User: The target is a BTB domain-containing protein from Hemiptera.

Target sequence: MSSENQHFCLKWNHHQNTLVSLFSSLLDSNTFVDCTLAAGGKQIKAHKMILSACSPYFKEILLEHDDMHPIIILNSISFSELTAIVGFMYRGEVNVSQEMLPTFLKAANALQIKGLTNDEDTDGGDETDE

Starting binder: GEISVLIETPAGPFILRISKSDIDLNKEIQYVKAILIKPDGSEEEITVRLKKLPRTKEYVLSLGTIRADGRNYIFIQIIELPQ

This is the structural model for those sequences.
Amino acid sequence: MSSENQHFCLKWNHHQNTLVSLFSSLLDSNTFVDCTLAAGGKQIKAHKMILSACSPYFKEILLEHDDMHPIIILNSISFSELTAIVGFMYRGEVNVSQEMLPTFLKAANALQIKGLTNDEDTDGGDETDE
Amino acid sequence: GEISVLIETPAGPFILRISKSDIDLNKEIQYVKAILIKPDGSEEEITVRLKKLPRTKEYVLSLGTIRADGRNYIFIQIIELPQ
Repeated sequence: MSSENQHFCLKWNHHQNTLVSLFSSLLDSNTFVDCTLAAGGKQIKAHKMILSACSPYFKEILLEHDDMHPIIILNSISFSELTAIVGFMYRGEVNVSQEMLPTFLKAANALQIKGLTNDEDTDGGDETDE
Repeated sequence: GEISVLIETPAGPFILRISKSDIDLNKEIQYVKAILIKPDGSEEEITVRLKKLPRTKEYVLSLGTIRADGRNYIFIQIIELPQ
């Protein structure tokens, strides 16, 4: 037999970090956005793909629509909470004050934000309070 | 009893009315008929989704696409249902 099973593994070091930085940059520049999130009379434009990847709740709602740019009105979430949640989805971390933390976590739980919701069938791993 | 929710949009206000008797407090996820009153005063029967927030008395209310002014709106609100 010839050496047809010989394969080469080419790797891009820090591939995940590069893509995360790209997505954060696209958010900040409103590039390729296809969804608008509104809270407190203010808006953030975002990417359906990122929202769906970070939230089963957004995924379910967005899959039920064939619209190219829906506007999602989040009536019970403050703009500060929305901004913090979006920052967490794109960057994997966020700083919130002790005063804001309870309402931030409540909003994150309502939107099923991965990494902030506990006790569901997300990964079955350890949960961290706060 | 009836729950009324005001939805402010750039296309104007919408009012969502839900009968409390149609809500099952023991279900985690349910779909309930509601009346949507549009900015022009017309009414439409729609289905809203309620998902119970774990370890709370609150629900995430959401309804699918509301079409107005050539745009699609999705509305999400946390509400507390009376016990």

All structures and binding changes discussed here are computed predictions, not observations.

What happens in the first trial, E8N, in the binder's first strand?

Reply: Predicted binding is essentially unchanged. Glutamate and asparagine both only graze target I73, so the side chain seems to matter little here. A salt bridge appears between binder R55 and target D121 without evident benefit, and the starting design stays.

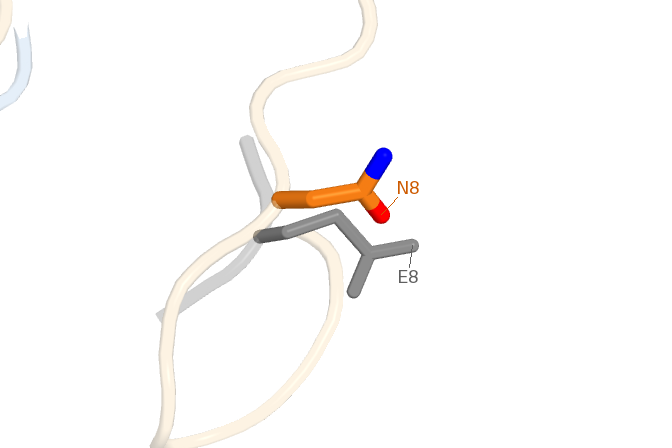
E8N, with the old side chain gray and the new one orange; target residues, blue in these close-ups, are too distant to be drawn here. These views use one predicted model apiece and draw its polar contacts as dashes; the discussion ignores those that don't recur across predictions.

User: What about R49A, in the fourth strand?

Reply: It scores level with the starting design and is not kept. Binder R49 forms a salt bridge with target E60, which alanine gives up. That pairing appears dispensable, perhaps because water competes well for surface charges.

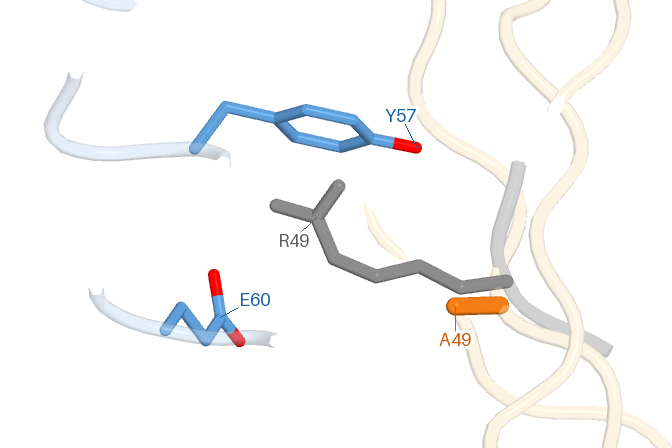
R49A with target Y57 and E60.

User: And I76D, in the seventh strand?

Reply: The modelled interface deteriorates sharply. Binder I76 nestles against target Y57, I61, I72 and L74, while its backbone hydrogen-bonds to target I73 and N75, pairing the two proteins' strands. Aspartate yields no reliable bound structure, probably because burying a charge in this hydrophobic patch is costly.

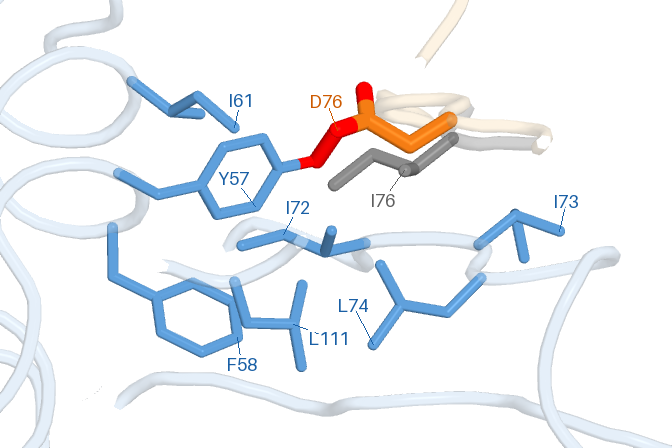
I76D with target Y57, I61, I72, L74 and their neighbors.

User: How does I74T fare on the same strand?

Reply: It is predicted to weaken binding. Binder I74 lies against target I61, H65 and I72, and its backbone pairs with target I71 and I73. With threonine, the binder cannot be placed with confidence. The branched shape remains, but a smaller, more polar side chain presumably fills the site poorly.

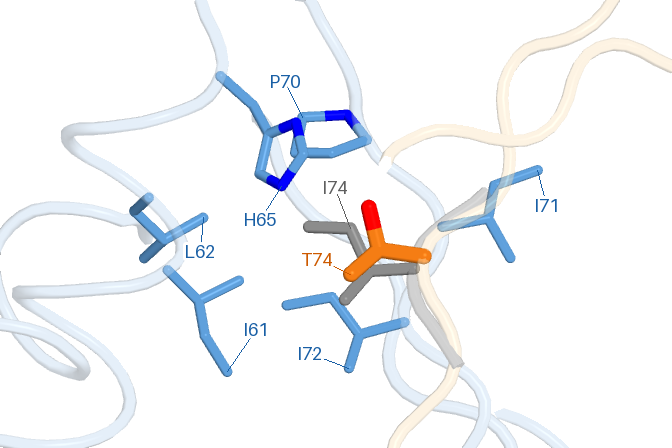
I74T with target I61, H65, I72 and their neighbors.

User: Back at binder position 76, what does I76V do?

Reply: It scores below the starting design. Valine keeps the backbone bonds and still meets target Y57 and L74, but no longer reaches target I61 or I72. Together with aspartate, this suggests the site needs both hydrophobicity and enough bulk.

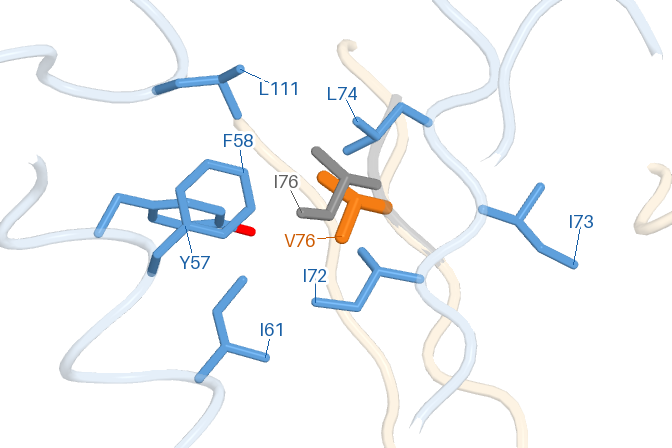
I76V with target Y57, I61, I72, L74 and their neighbors.

User: Next is L16V, in the second strand.

Reply: This brings a large predicted gain and becomes the best design so far. Neither residue makes lasting contact with the target, so the effect is presumably indirect, perhaps through the binder's own packing. Binder I7 now meets target I73, and new backbone hydrogen bonds link binder E8 to target N75 and binder T65 to target H65. Meanwhile binder F75, I76 and Q77 give up interactions with target N75.

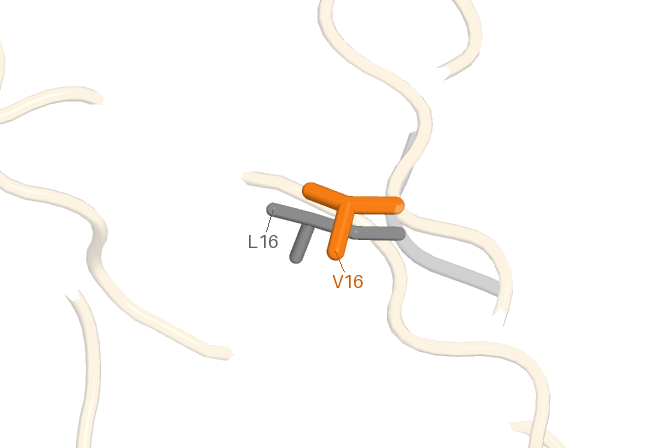
L16V, with no target residue near enough to draw.

User: With L16V in place, what does I74Y do?

Reply: It is predicted to impair binding severely. Binder I74 sits among target I61, H65, P70 and I72, and tyrosine leaves no dependable bound arrangement. Its large, hydroxyl-bearing ring may fit badly where threonine seemed too small or polar.

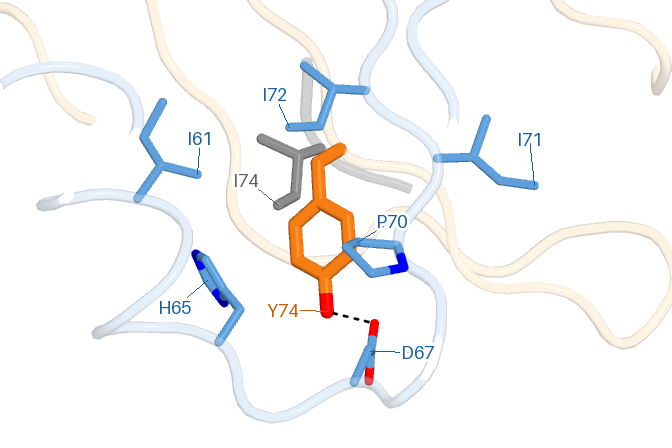
I74Y with target I61, H65, P70, I72 and their neighbors.

User: And L6Q, in the first strand?

Reply: It scores far below the best design so far. Binder L6 has no persistent target contact, whereas Q6 makes a backbone hydrogen bond to target N75. Binder I76 and Q77 also regain bonds to that residue, but binder E8 and T65 lose their new backbone bonds and binder V60 leaves target Y57. The leucine may be supporting the binder's fold.

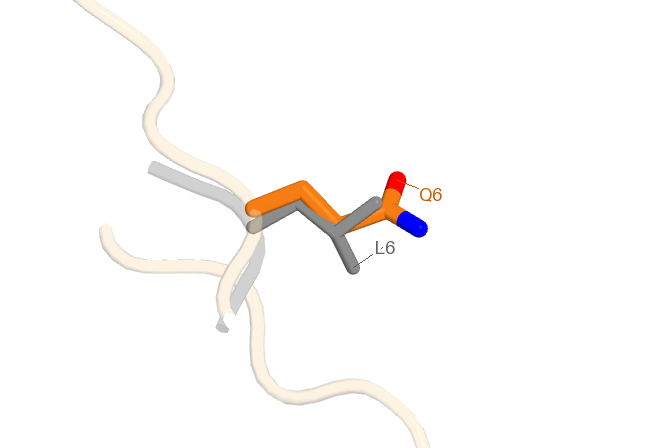
L6Q, with no target residue near enough to draw.

User: What follows from K51I, in the fourth strand?

Reply: A large predicted loss. The lysine only brushes target Q112, while isoleucine settles against target Y57. Binder S62 loses its hydrogen bond to that tyrosine, binder E8 and T65 lose their backbone bonds, and binder L6, I76 and Q77 gain bonds to target N75. These exchanges do not clearly explain the size of the drop.

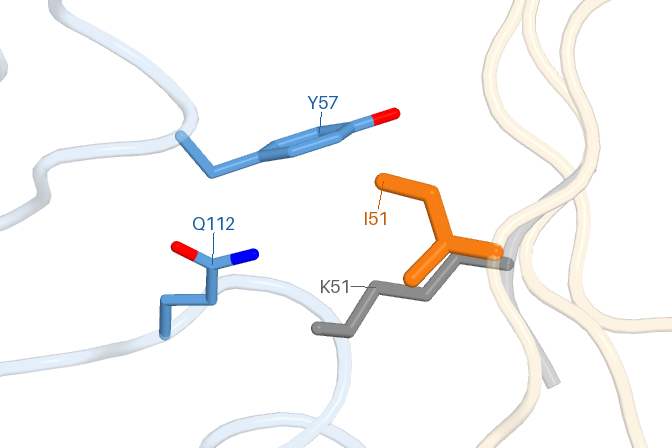
K51I with target Y57 and Q112.

User: How about L53T, in a loop?

Reply: The modelled interface deteriorates greatly. Binder L53 covers target A110, a small nonpolar surface that the shorter, more polar threonine abandons for target N109. Binder T65 also loses hydrogen bonds to target H65 and D67. New bonds to target N75 apparently cannot compensate.

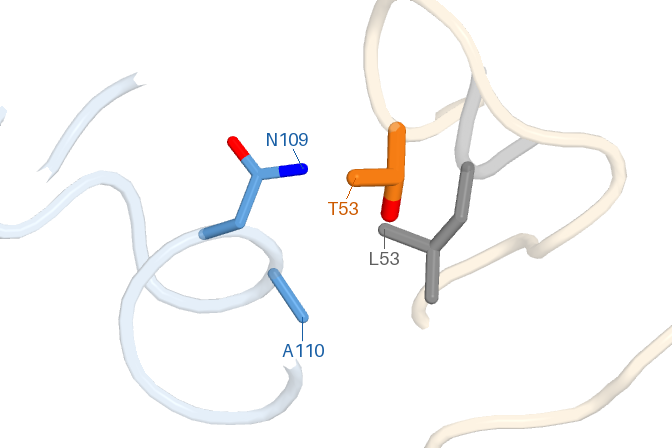
L53T with target N109 and A110.

User: Returning to binder position 8, what does E8F do?

Reply: It is predicted to weaken binding greatly. Binder E8 now bonds to target N75 through its backbone, and with phenylalanine no trustworthy complex emerges. Asparagine was tolerated in the starting design, so the trouble may be aromatic bulk or hydrophobicity more than lost charge.

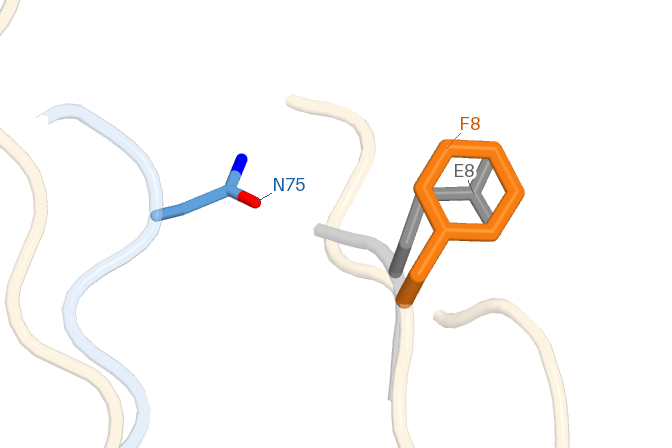
E8F with target N75.

User: And the loop mutation T65V?

Reply: It scores well below the best design so far, a large drop. Binder T65 hydrogen-bonds to target H65 and D67, while valine merely rests against target H65 and M68. Binder E8 also loses its bond to target N75. Since the two side chains are similar in shape, the hydroxyl is probably what suits this polar loop.

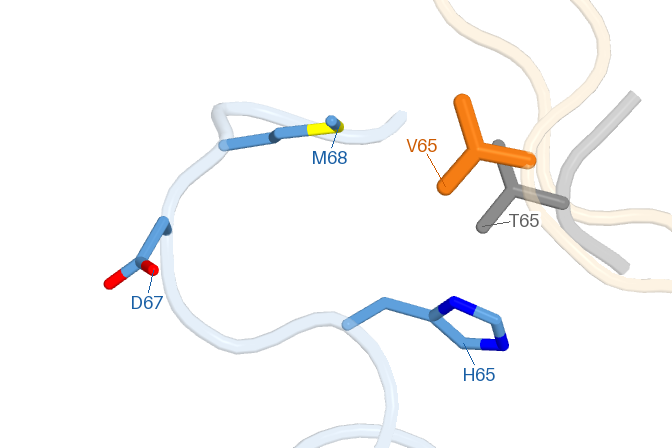
T65V with target H65, D67 and M68.

User: What does the nearby loop mutation L63S do?

Reply: It is predicted to strengthen binding greatly and joins L16V in the best design so far. Neither side chain engages the target consistently, so serine may act by letting the loop settle differently. Binder Y31 gains a hydrogen bond to target E64, and binder L6 and I7 engage target N75. The bond from binder S62 to target Y57 disappears, as do the backbone bonds from binder E8 and T65.

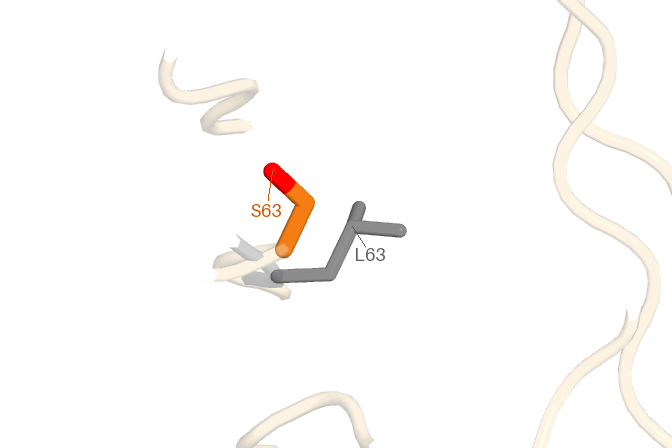
L63S, with no target residue near enough to draw.

User: How does I74Y behave on this background?

Reply: Again there is a large predicted loss. This time tyrosine keeps isoleucine's contacts and strand pairing, but the surroundings shift. Binder Y31, S62 and T65 lose interactions with target E64, I61 and D67, respectively, although binder T65 and N72 find other hydrogen bonds. The ring may be accommodated only at its neighbors' expense.

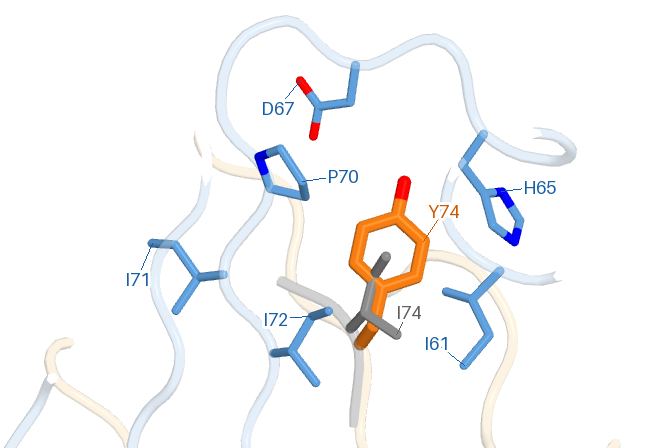
I74Y with target I61, H65, P70, I72 and their neighbors.

User: What about N72L, earlier in that strand?

Reply: The mutation is predicted to impair binding severely. Like asparagine, leucine touches target D67 and pairs through its backbone with target I71. However, binder T65 loses hold of target D67 and binder S62 leaves target I61. A hydrophobic group beside the aspartate may unsettle this polar corner.

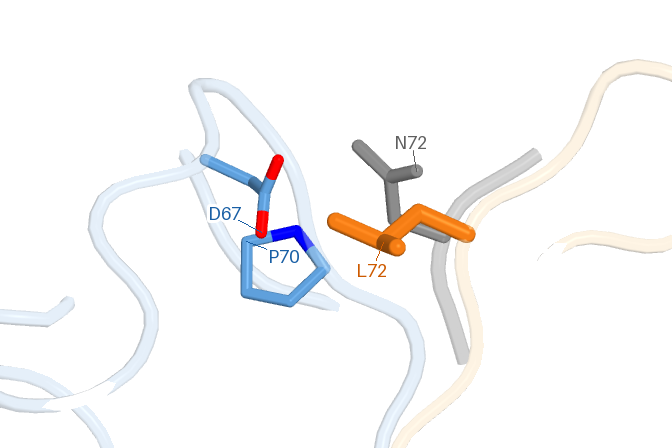
N72L with target D67 and P70.

User: And E58M, in the fifth strand?

Reply: Predicted binding hardly changes, and the mutation is not kept. Methionine gives up the salt bridge to target K106, and some packing by binder I7, I74 and I76 also slips. As with binder R49, the charge pair seems to contribute little.

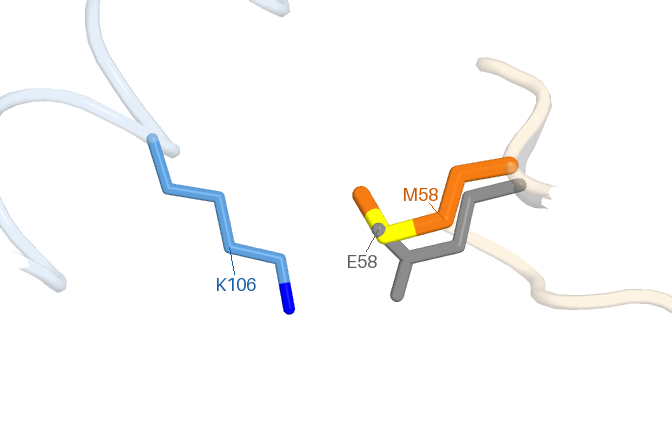
E58M with target K106.

User: What does the loop mutation G64H do?

Reply: The modelled interface deteriorates. Glycine scarcely reaches target H65, while histidine leans against it, and binder T9 and Q77 gain contacts with target I73. But binder Y31 loses its bond to target E64, and binder I7 and I76 lose interactions with target N75. The loop may need glycine's flexibility or small size.

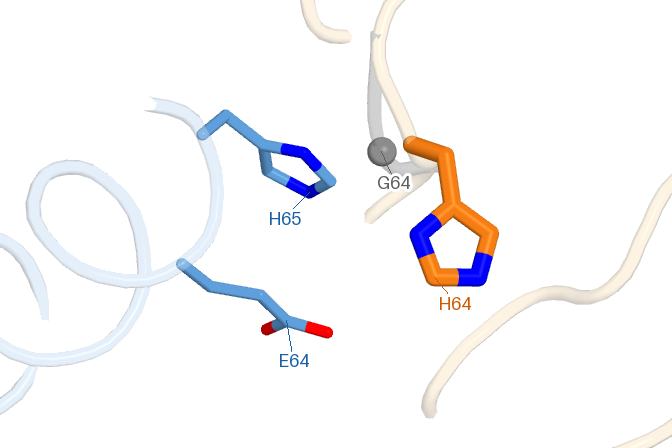
G64H with target E64 and H65.

User: And F75Y, in the seventh strand?

Reply: It scores below the best design so far. Binder F75 lies against target I73, which tyrosine only skims. Binder I7 also leaves that residue, binder V60 leaves target Y57, and the salt bridge to target K106 goes, though other packing forms around target Y57 and I61. The added hydroxyl may disturb the hydrophobic cover over target I73.

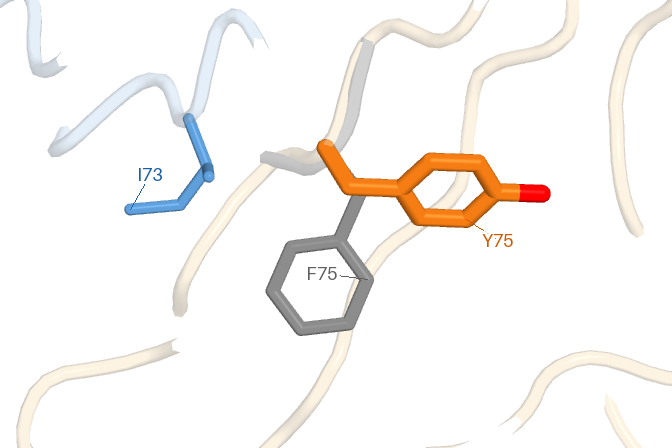
F75Y with target I73.

User: Which design is best overall, and what does this target want?

Reply: The best carries L16V and L63S and scores far above the start, with a confidently modelled interface.

Final binder: GEISVLIETPAGPFIVRISKSDIDLNKEIQYVKAILIKPDGSEEEITVRLKKLPRTKEYVLSSGTIRADGRNYIFIQIIELPQ

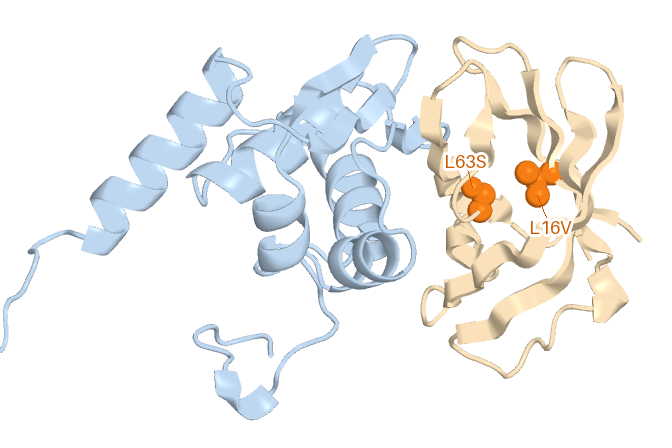
The final complex, with the target pale blue, the binder pale orange and the side chains that differ from the start as orange spheres.

The predictions favor a binder strand whose positions 72, 74 and 76 pair with the backbone of target I71, I73 and N75. They favor isoleucine at binder 74 and 76, filling the hydrophobic patch around target Y57, I61, I72 and L74, with binder F75 over target I73 and binder L53 over target A110. Near target D67, they prefer the polar binder residues T65 and N72, with glycine at binder 64. Either salt bridge, to target E60 or K106, appears expendable.

They disfavor charge or reduced bulk at binder 76, threonine or tyrosine at binder 74, and hydrophobic replacements beside target D67. Binder L6 and K51 are best retained, and phenylalanine at binder 8 avoided. Added contacts alone do not ensure better predicted binding, and both gains come from smaller side chains, V16 and S63, at binder positions with no lasting target contact.